# Designing a minibinder against ribosomal RNA methyltransferase J

The target is ribosomal RNA large subunit methyltransferase J from Acidihalobacter: MFSYQHGFHAGNHADVLKHSVLLALLDALRRKDKPFFVLDTHSGDGLYALDGPQAARLGEYREGIARLWATRGLHPRIDALLDAVAAENPDGELHRSPGSPRLIARRLRAQDRLLAVEGHTGVFPRLCEALRGLPGARAEHGDGYRALKAHLPPGCGRGLVLIDPSYESRDESARVNAALTLIHKRFRQGIVAVWYPLLPNKPAQPWLDAVAALGIPDILRAELSVAAPSPARGLYGSGMLLINPPWGLEPQLREVLPLLHARLAADGAGYWRVATLVDEQGRRG

The starting binder is a 94-residue miniprotein: NELEEEVEELKEKLREVIEEAKELLKEVNGTNPEMKEDIEDLKEAVEDAEEMLKEMEENPTDPEIAKIMLEFMIYLAQLMIEFLKEEEAEEAAQ

Co-folded model of the target and the binder:
Amino acid sequence: MFSYQHGFHAGNHADVLKHSVLLALLDALRRKDKPFFVLDTHSGDGLYALDGPQAARLGEYREGIARLWATRGLHPRIDALLDAVAAENPDGELHRSPGSPRLIARRLRAQDRLLAVEGHTGVFPRLCEALRGLPGARAEHGDGYRALKAHLPPGCGRGLVLIDPSYESRDESARVNAALTLIHKRFRQGIVAVWYPLLPNKPAQPWLDAVAALGIPDILRAELSVAAPSPARGLYGSGMLLINPPWGLEPQLREVLPLLHARLAADGAGYWRVATLVDEQGRRG
Amino acid sequence: NELEEEVEELKEKLREVIEEAKELLKEVNGTNPEMKEDIEDLKEAVEDAEEMLKEMEENPTDPEIAKIMLEFMIYLAQLMIEFLKEEEAEEAAQ
């Protein structure tokens, strides 16, 4: 009963959204030679077996990444995701799915760095193994929120903070908002990406309203729902909250999300959304 | 109702954390740049928390939003108290 069980969810519709957005952010950072730093505050295992007992039991990846696996050419962003997953599956069959820290580590250039933080004692050794031999990537056992003070701003002055917590604590949304406040103070120009769930019993809108009140400008959100909310379903979609989104990201997401929705949502259920939460002048959208 | 009662309990908790922060601020002496920054951060968090409480008293706030904002400010202030205490302990150990 446990926060470290992302293996049941690896490669699902939420991972597809999160990783599509993550790869777009990394590719934007790679457009310039200047180094970048990534802080992944809640890294997880780093690499997940899809044919293992956790993932095979629920089979969520069958309605996620598996629905895209044979569909090259839909969009360059979707192809980039498929390439990243294929790199973990050299025989062409879908056995494994990378987590965020491994996706990041494989996109680092020689001048770039990743700090992947994981607090769970059982998960941290698996994270270390998933990053072994990947230059520029380092794992840290600790609290991802406290790592913000220790490691921001990065010396290179440029980068991404990825916040993808388990949402098991009752006050997790409030802790995220405190993290956003700390990042804004210490690393104002940094790109921030926050994954958040869409759950029938815990609407996201009160949290989004609280974020909009923090005084942080330039916030975009991208949501993908694959079903109508239902207590029996639980997670019916997810979103990415994006602070300081790089130029060009929003139109890419408006091209990609409808394609993901069409492939992942049965019978056209659910929705997709790309919307400004706070504009560059600090006005609420 | 239960949510409104929870909001009032969180307001009282935040007042307690503000008082803890103010007592810590009377005791510390910023002798290095990191500690001076932590002191200013905590002072700012205290000012923001007091303004938020005043605003909530003067203007109705949706209880679900109020809960998130109060929890946010409590957590932030507690975190800044912890940072300052850790810096004080590290400085004393030199």

The site is mostly helical. It includes the target's A174, A178, L182, P206, W207 and A210, along with its basic R146, K149, K185 and R186. The binder's third helix lies across it, and its second helix supplies acidic side chains.

All structures and binding effects here come from prediction, not laboratory tests. Each mutant carries substitutions in the binder and is compared with the incumbent, the best design so far.

## E64Q, Y75L and L79A

Do E64Q, Y75L and L79A improve the predicted fit to the target? No, modelled binding worsens sharply, and the binder cannot be placed reliably.

In the starting design, E64 rests against the target's P206, Y75 covers its R175 and A178, and L79 grazes its R146 and L182. Shrinking both Y75 and L79 may leave too little surface to seat the helix, though no single substitution can be blamed.

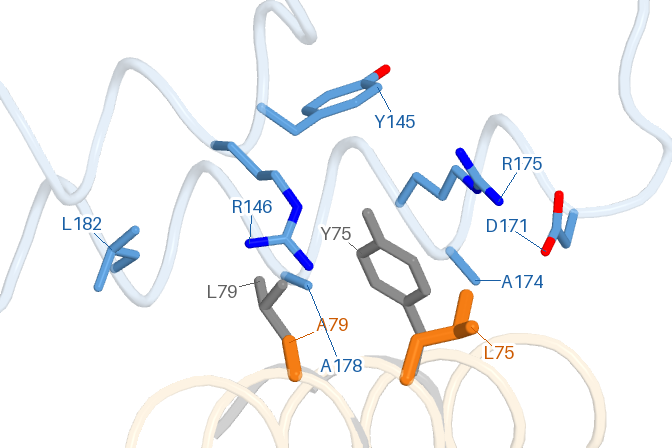
Y75L and L79A near the target's R146, R175, A178 and L182, with old side chains gray, new ones orange and target residues blue. Each close-up shows one of several predicted models, with close polar atoms joined by dashes; the text goes by what most predictions agree on, which may be fewer bonds.

## K67L, E71R and F72V

Do K67L, E71R and F72V reduce predicted binding? Yes, severely, leaving no trustworthy complex.

K67L removes a positive charge near the target's R170, but E71R adds one a helical turn away, beside the target's D171 and A174. F72V replaces a ring that lies against the target's A174, N177, A178 and L214. Their separate effects are unknown.

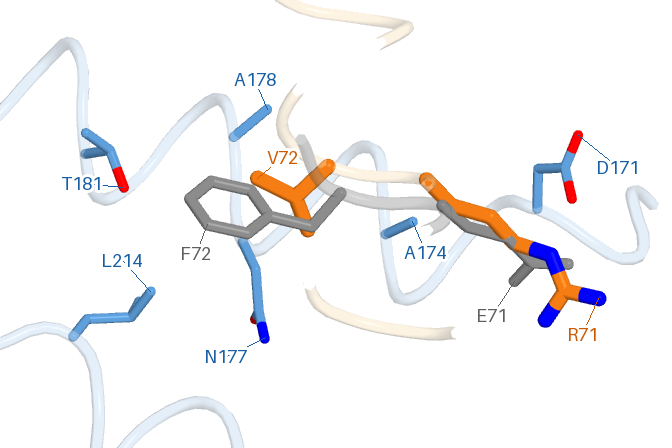
F72V and E71R beside the target's D171, A174, N177, A178 and L214.

## L79P

Does L79P raise, lower or preserve predicted binding? It lowers it greatly, and the binder's placement becomes uncertain.

L79 only brushes the target's R146 and L182, so lost contact seems an insufficient explanation. Proline lacks the backbone hydrogen needed for helical hydrogen bonding and probably distorts the main binding helix.

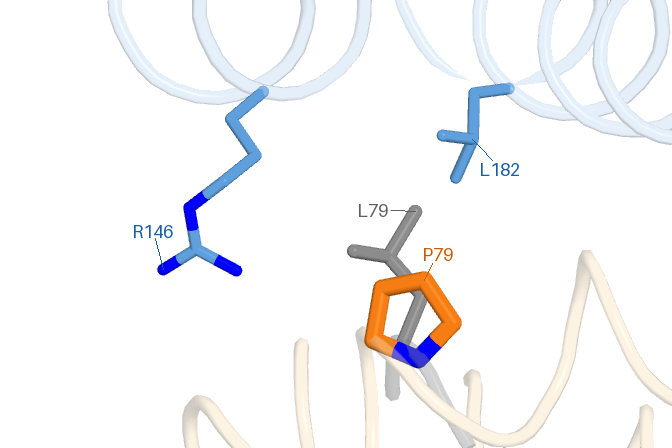
L79P near the target's R146 and L182, with the mutant laid onto the earlier design's pose.

## F72Q, Y75I and F83W

Is modelled complex formation favoured or disfavoured by F72Q, Y75I and F83W? Favoured, and this mutant becomes the incumbent.

Q72 gives up the ring's contacts with the target's A178 and L214, stays against A174 and N177, and hydrogen-bonds to N177. I75 adds the target's A174 to its R175 and A178 contacts. W83 keeps the target's K149 and trades R146 for L182, a suitably nonpolar partner for an indole ring.

Meanwhile, the binder's L76 shifts from the target's A178 and L182 to T181, and the binder's D41 loses its salt bridge to K185. The gain belongs to the three substitutions together.

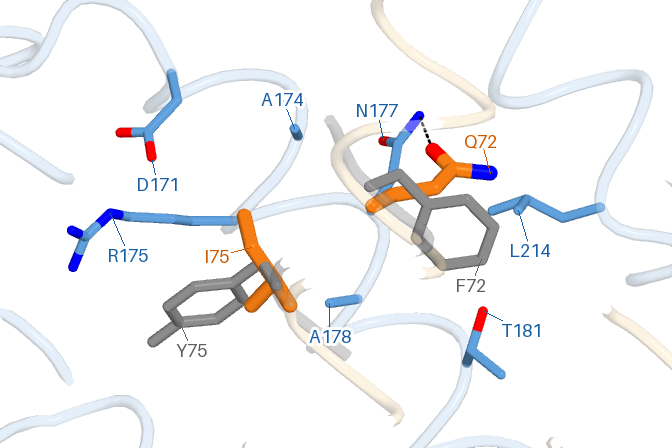
F72Q and Y75I among the target's A174, R175, N177 and A178.

## E37M, I68Y and E86V

Good or bad for predicted binding: E37M, I68Y and E86V? Very bad, with no dependable binding arrangement.

I68 nestles against the target's P206, W207 and A210, where tyrosine may be too bulky. E86V removes the charge that pairs with the target's R146, and E37M removes an acid at the edge of its R186. Crowding, lost attraction or both could be responsible.

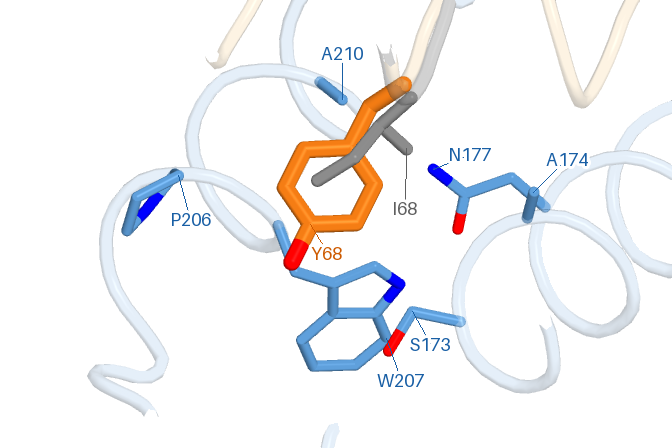
I68Y beside the target's P206, W207 and A210.

## E71S and E82R

Does the mutant with E71S and E82R gain or lose predicted affinity? It loses a great deal, and no convincing complex emerges.

E71 makes only glancing contact with the target's D171 and A174, while E82 forms a salt bridge with its R146. Arginine at 82 would turn that attraction into repulsion, a plausible cause, although E71S may contribute.

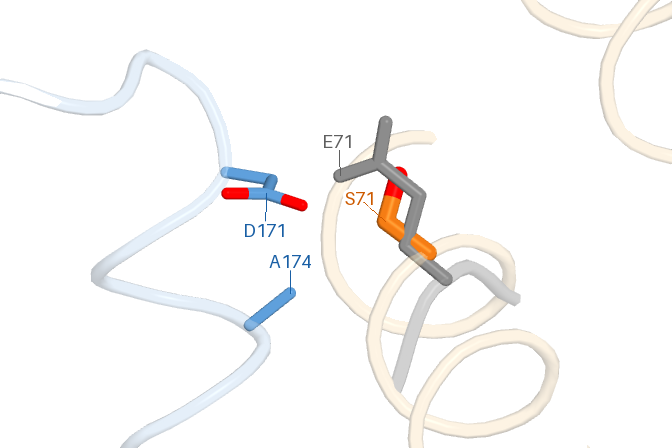
E71S near the target's D171 and A174.

## E37P, I68V and E71W

Do E37P, I68V and E71W improve complementarity in the model? No, predicted binding is much worse, and the binder finds no settled position.

Proline may disrupt the second helix near the target's R186. Valine offers less surface than I68 to the target's P206, W207 and A210, and tryptophan adds bulk where E71 skims its D171 and A174. Any of these could matter.

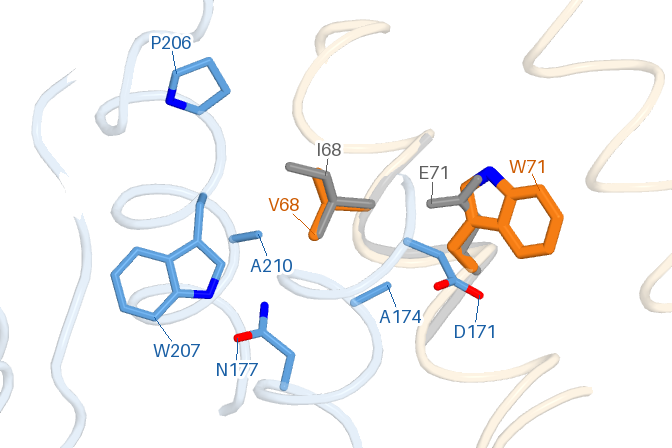
I68V and E71W near the target's D171, A174, P206, W207 and A210.

## I65V

Does I65V reduce expected binding? No, it increases it, and V65 joins the incumbent.

Both isoleucine and valine sit against the target's P206, D209 and A210, so the contacts do not explain the gain. Perhaps one carbon fewer lets the helix settle more comfortably.

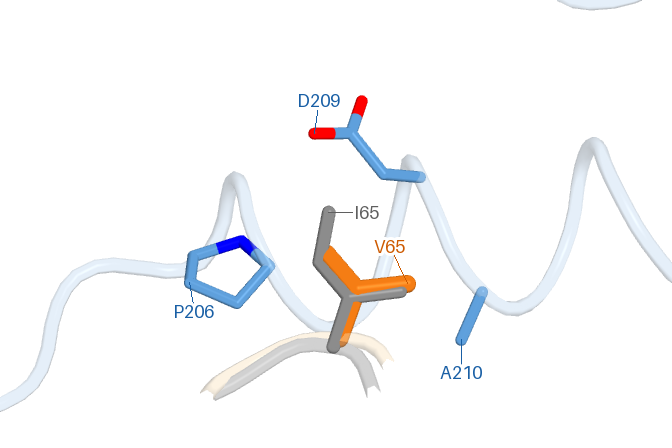
I65V against the target's P206, D209 and A210.

## I75V

Is predicted binding raised, lowered or preserved by I75V? It is lowered, and I75 stays.

Valine still meets the target's R175 and A178 but no longer reaches A174. The same trimming that helps at 65 costs a contact here, suggesting that isoleucine's extra carbon usefully covers the target's small alanine.

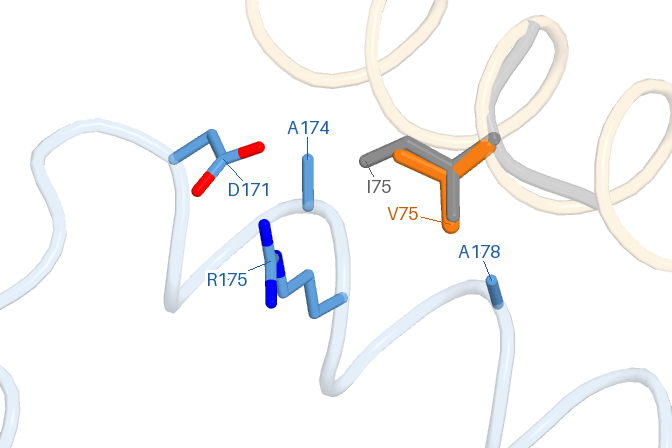
I75V beside the target's A174, R175 and A178.

## V65A

Does V65A favour or disfavour the computed complex? It strongly disfavours it.

Alanine scarcely reaches the target's P206, D209 and A210, which valine fits against, and the binder's distant E87 loses its salt bridge to the target's K149. Position 65 appears to have a best size, with valine ahead of both isoleucine and alanine.

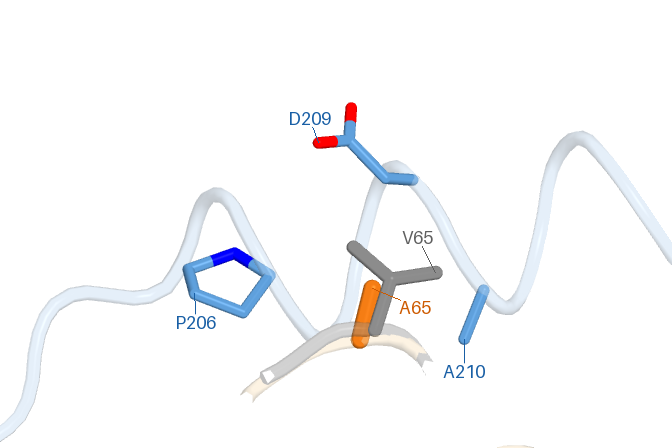
V65A facing the target's P206, D209 and A210.

## V65F and L76F

Are V65F and L76F good or bad for expected binding? Bad, by a wide margin.

F65 leaves the target's P206, D209 and A210 for A213. F76 keeps the target's T181 and adds A178, and the binder's E37 gains contact with R186. However, salt bridges vanish from the binder's E34 and E87 to the target's K149, and from its E82 to R146. The larger rings may shift the binder, so that local gains cost charge pairs elsewhere.

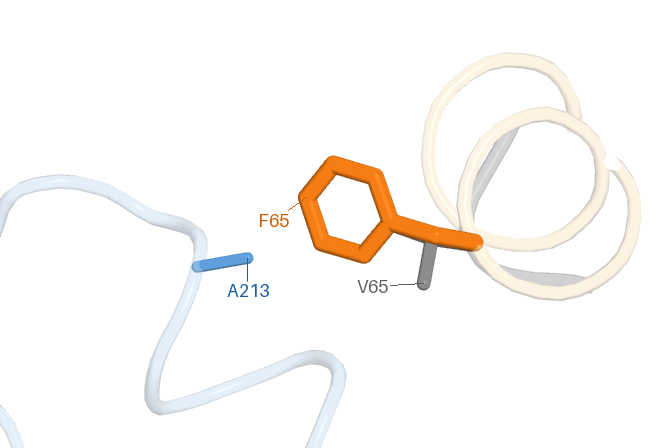
V65F near the target's A213, with the old binder laid onto the new pose.

## I75N and W83R

Is modelled affinity gained or lost with I75N and W83R? Much is lost, and no credible placement remains.

Asparagine puts a polar amide where I75 covers the target's A174, R175 and A178. Arginine replaces the ring lying against the target's K149 and L182, bringing positive charge toward that lysine. Both seem poor chemical matches.

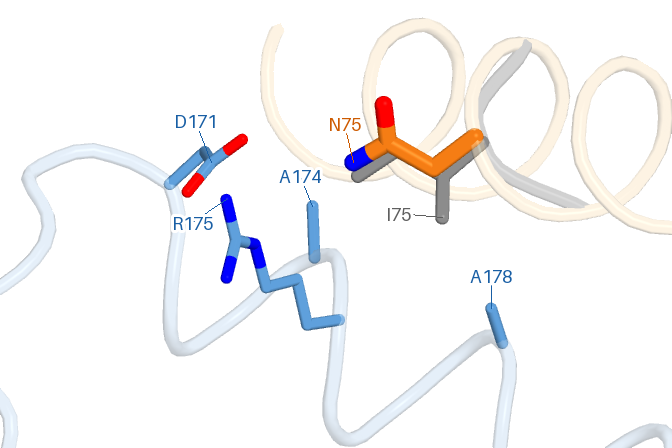
I75N near the target's A174, R175 and A178, with the mutant laid onto the earlier design's pose.

## E37Q, I68F and I75L

Do E37Q, I68F and I75L make a better predicted interface? No, a far poorer one, with the binder's position unresolved.

E37 now forms a salt bridge with the target's R186, which neutral glutamine cannot keep. Phenylalanine may crowd the target's P206, W207 and A210, and leucine branches differently from the isoleucine over its A174, R175 and A178. The three effects cannot be separated.

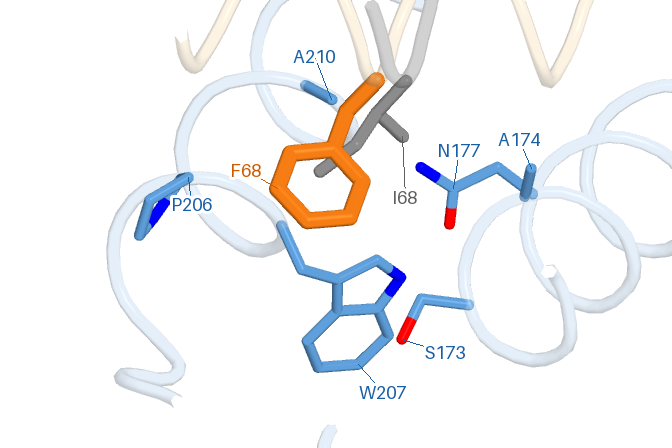
I68F beside the target's P206, W207 and A210.

## M69I and Q72G

Do M69I and Q72G weaken computed binding? No, they strengthen it, and both are kept.

I69 retains methionine's contact with the target's A210 but drops A213. G72 gives up the hydrogen bond to the target's N177 and only lightly meets A174 and A178. Elsewhere, the binder's L76 regains the target's A178, and its E37 settles against R186. Glycine usually destabilizes helices, but here it may allow a closer approach. Neither substitution is tested alone.

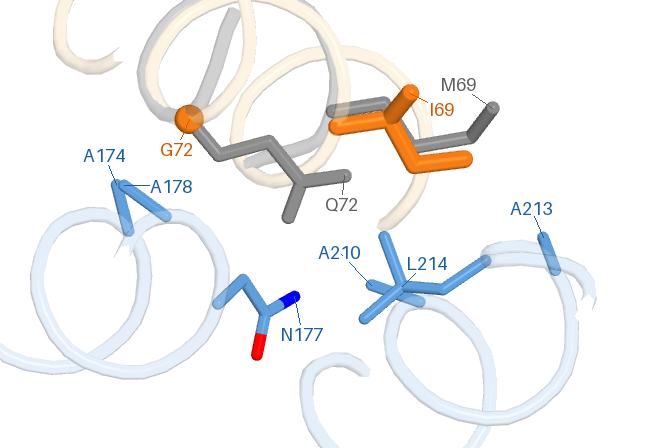
Q72G and M69I facing the target's A174, N177, A178, A210 and A213.

## What this target wants from a binder

The best design carries I65V, M69I, F72G, Y75I and F83W. It is predicted to bind far better than the start, with a confidently modelled interface.

Its sequence is: NELEEEVEELKEKLREVIEEAKELLKEVNGTNPEMKEDIEDLKEAVEDAEEMLKEMEENPTDPEVAKIILEGMIILAQLMIEWLKEEEAEEAAQ

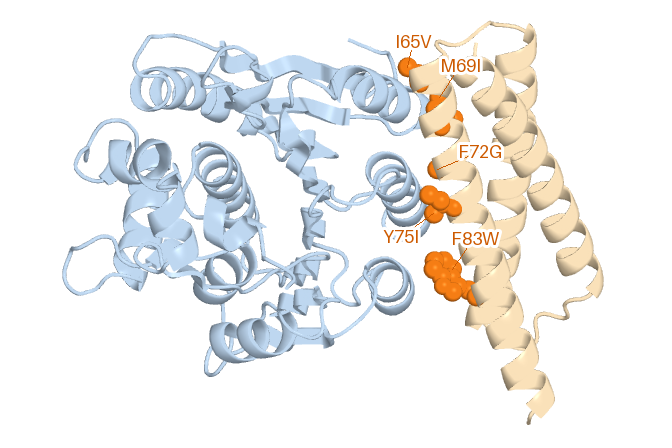
The final complex, with the target pale blue, the binder pale orange and side chains that differ from the start as orange spheres.

The predictions favour medium-sized aliphatic side chains along the binder's third helix. V65, I68 and I69 cover the target's surface around P206 and A210, while I75 and L76 cover the stretch from A174 to T181. Single substitutions support valine at 65 and isoleucine over valine at 75. Glycine at 72 and tryptophan at 83, the latter against the target's K149 and L182, succeed as parts of combinations.

Around this core, the modelled complex favours acids. The binder's E37, D38 and D41 pair with the target's R186, E44 and D48 with K185, D38 and E87 with K149, and E86 with R146.

The predictions argue against proline within the binding helix and alanine at 65. Less certainly, because these come only in combinations, they also discourage aromatic rings at 65 or 68, asparagine or leucine at 75, and arginine facing the target's R146 or K149.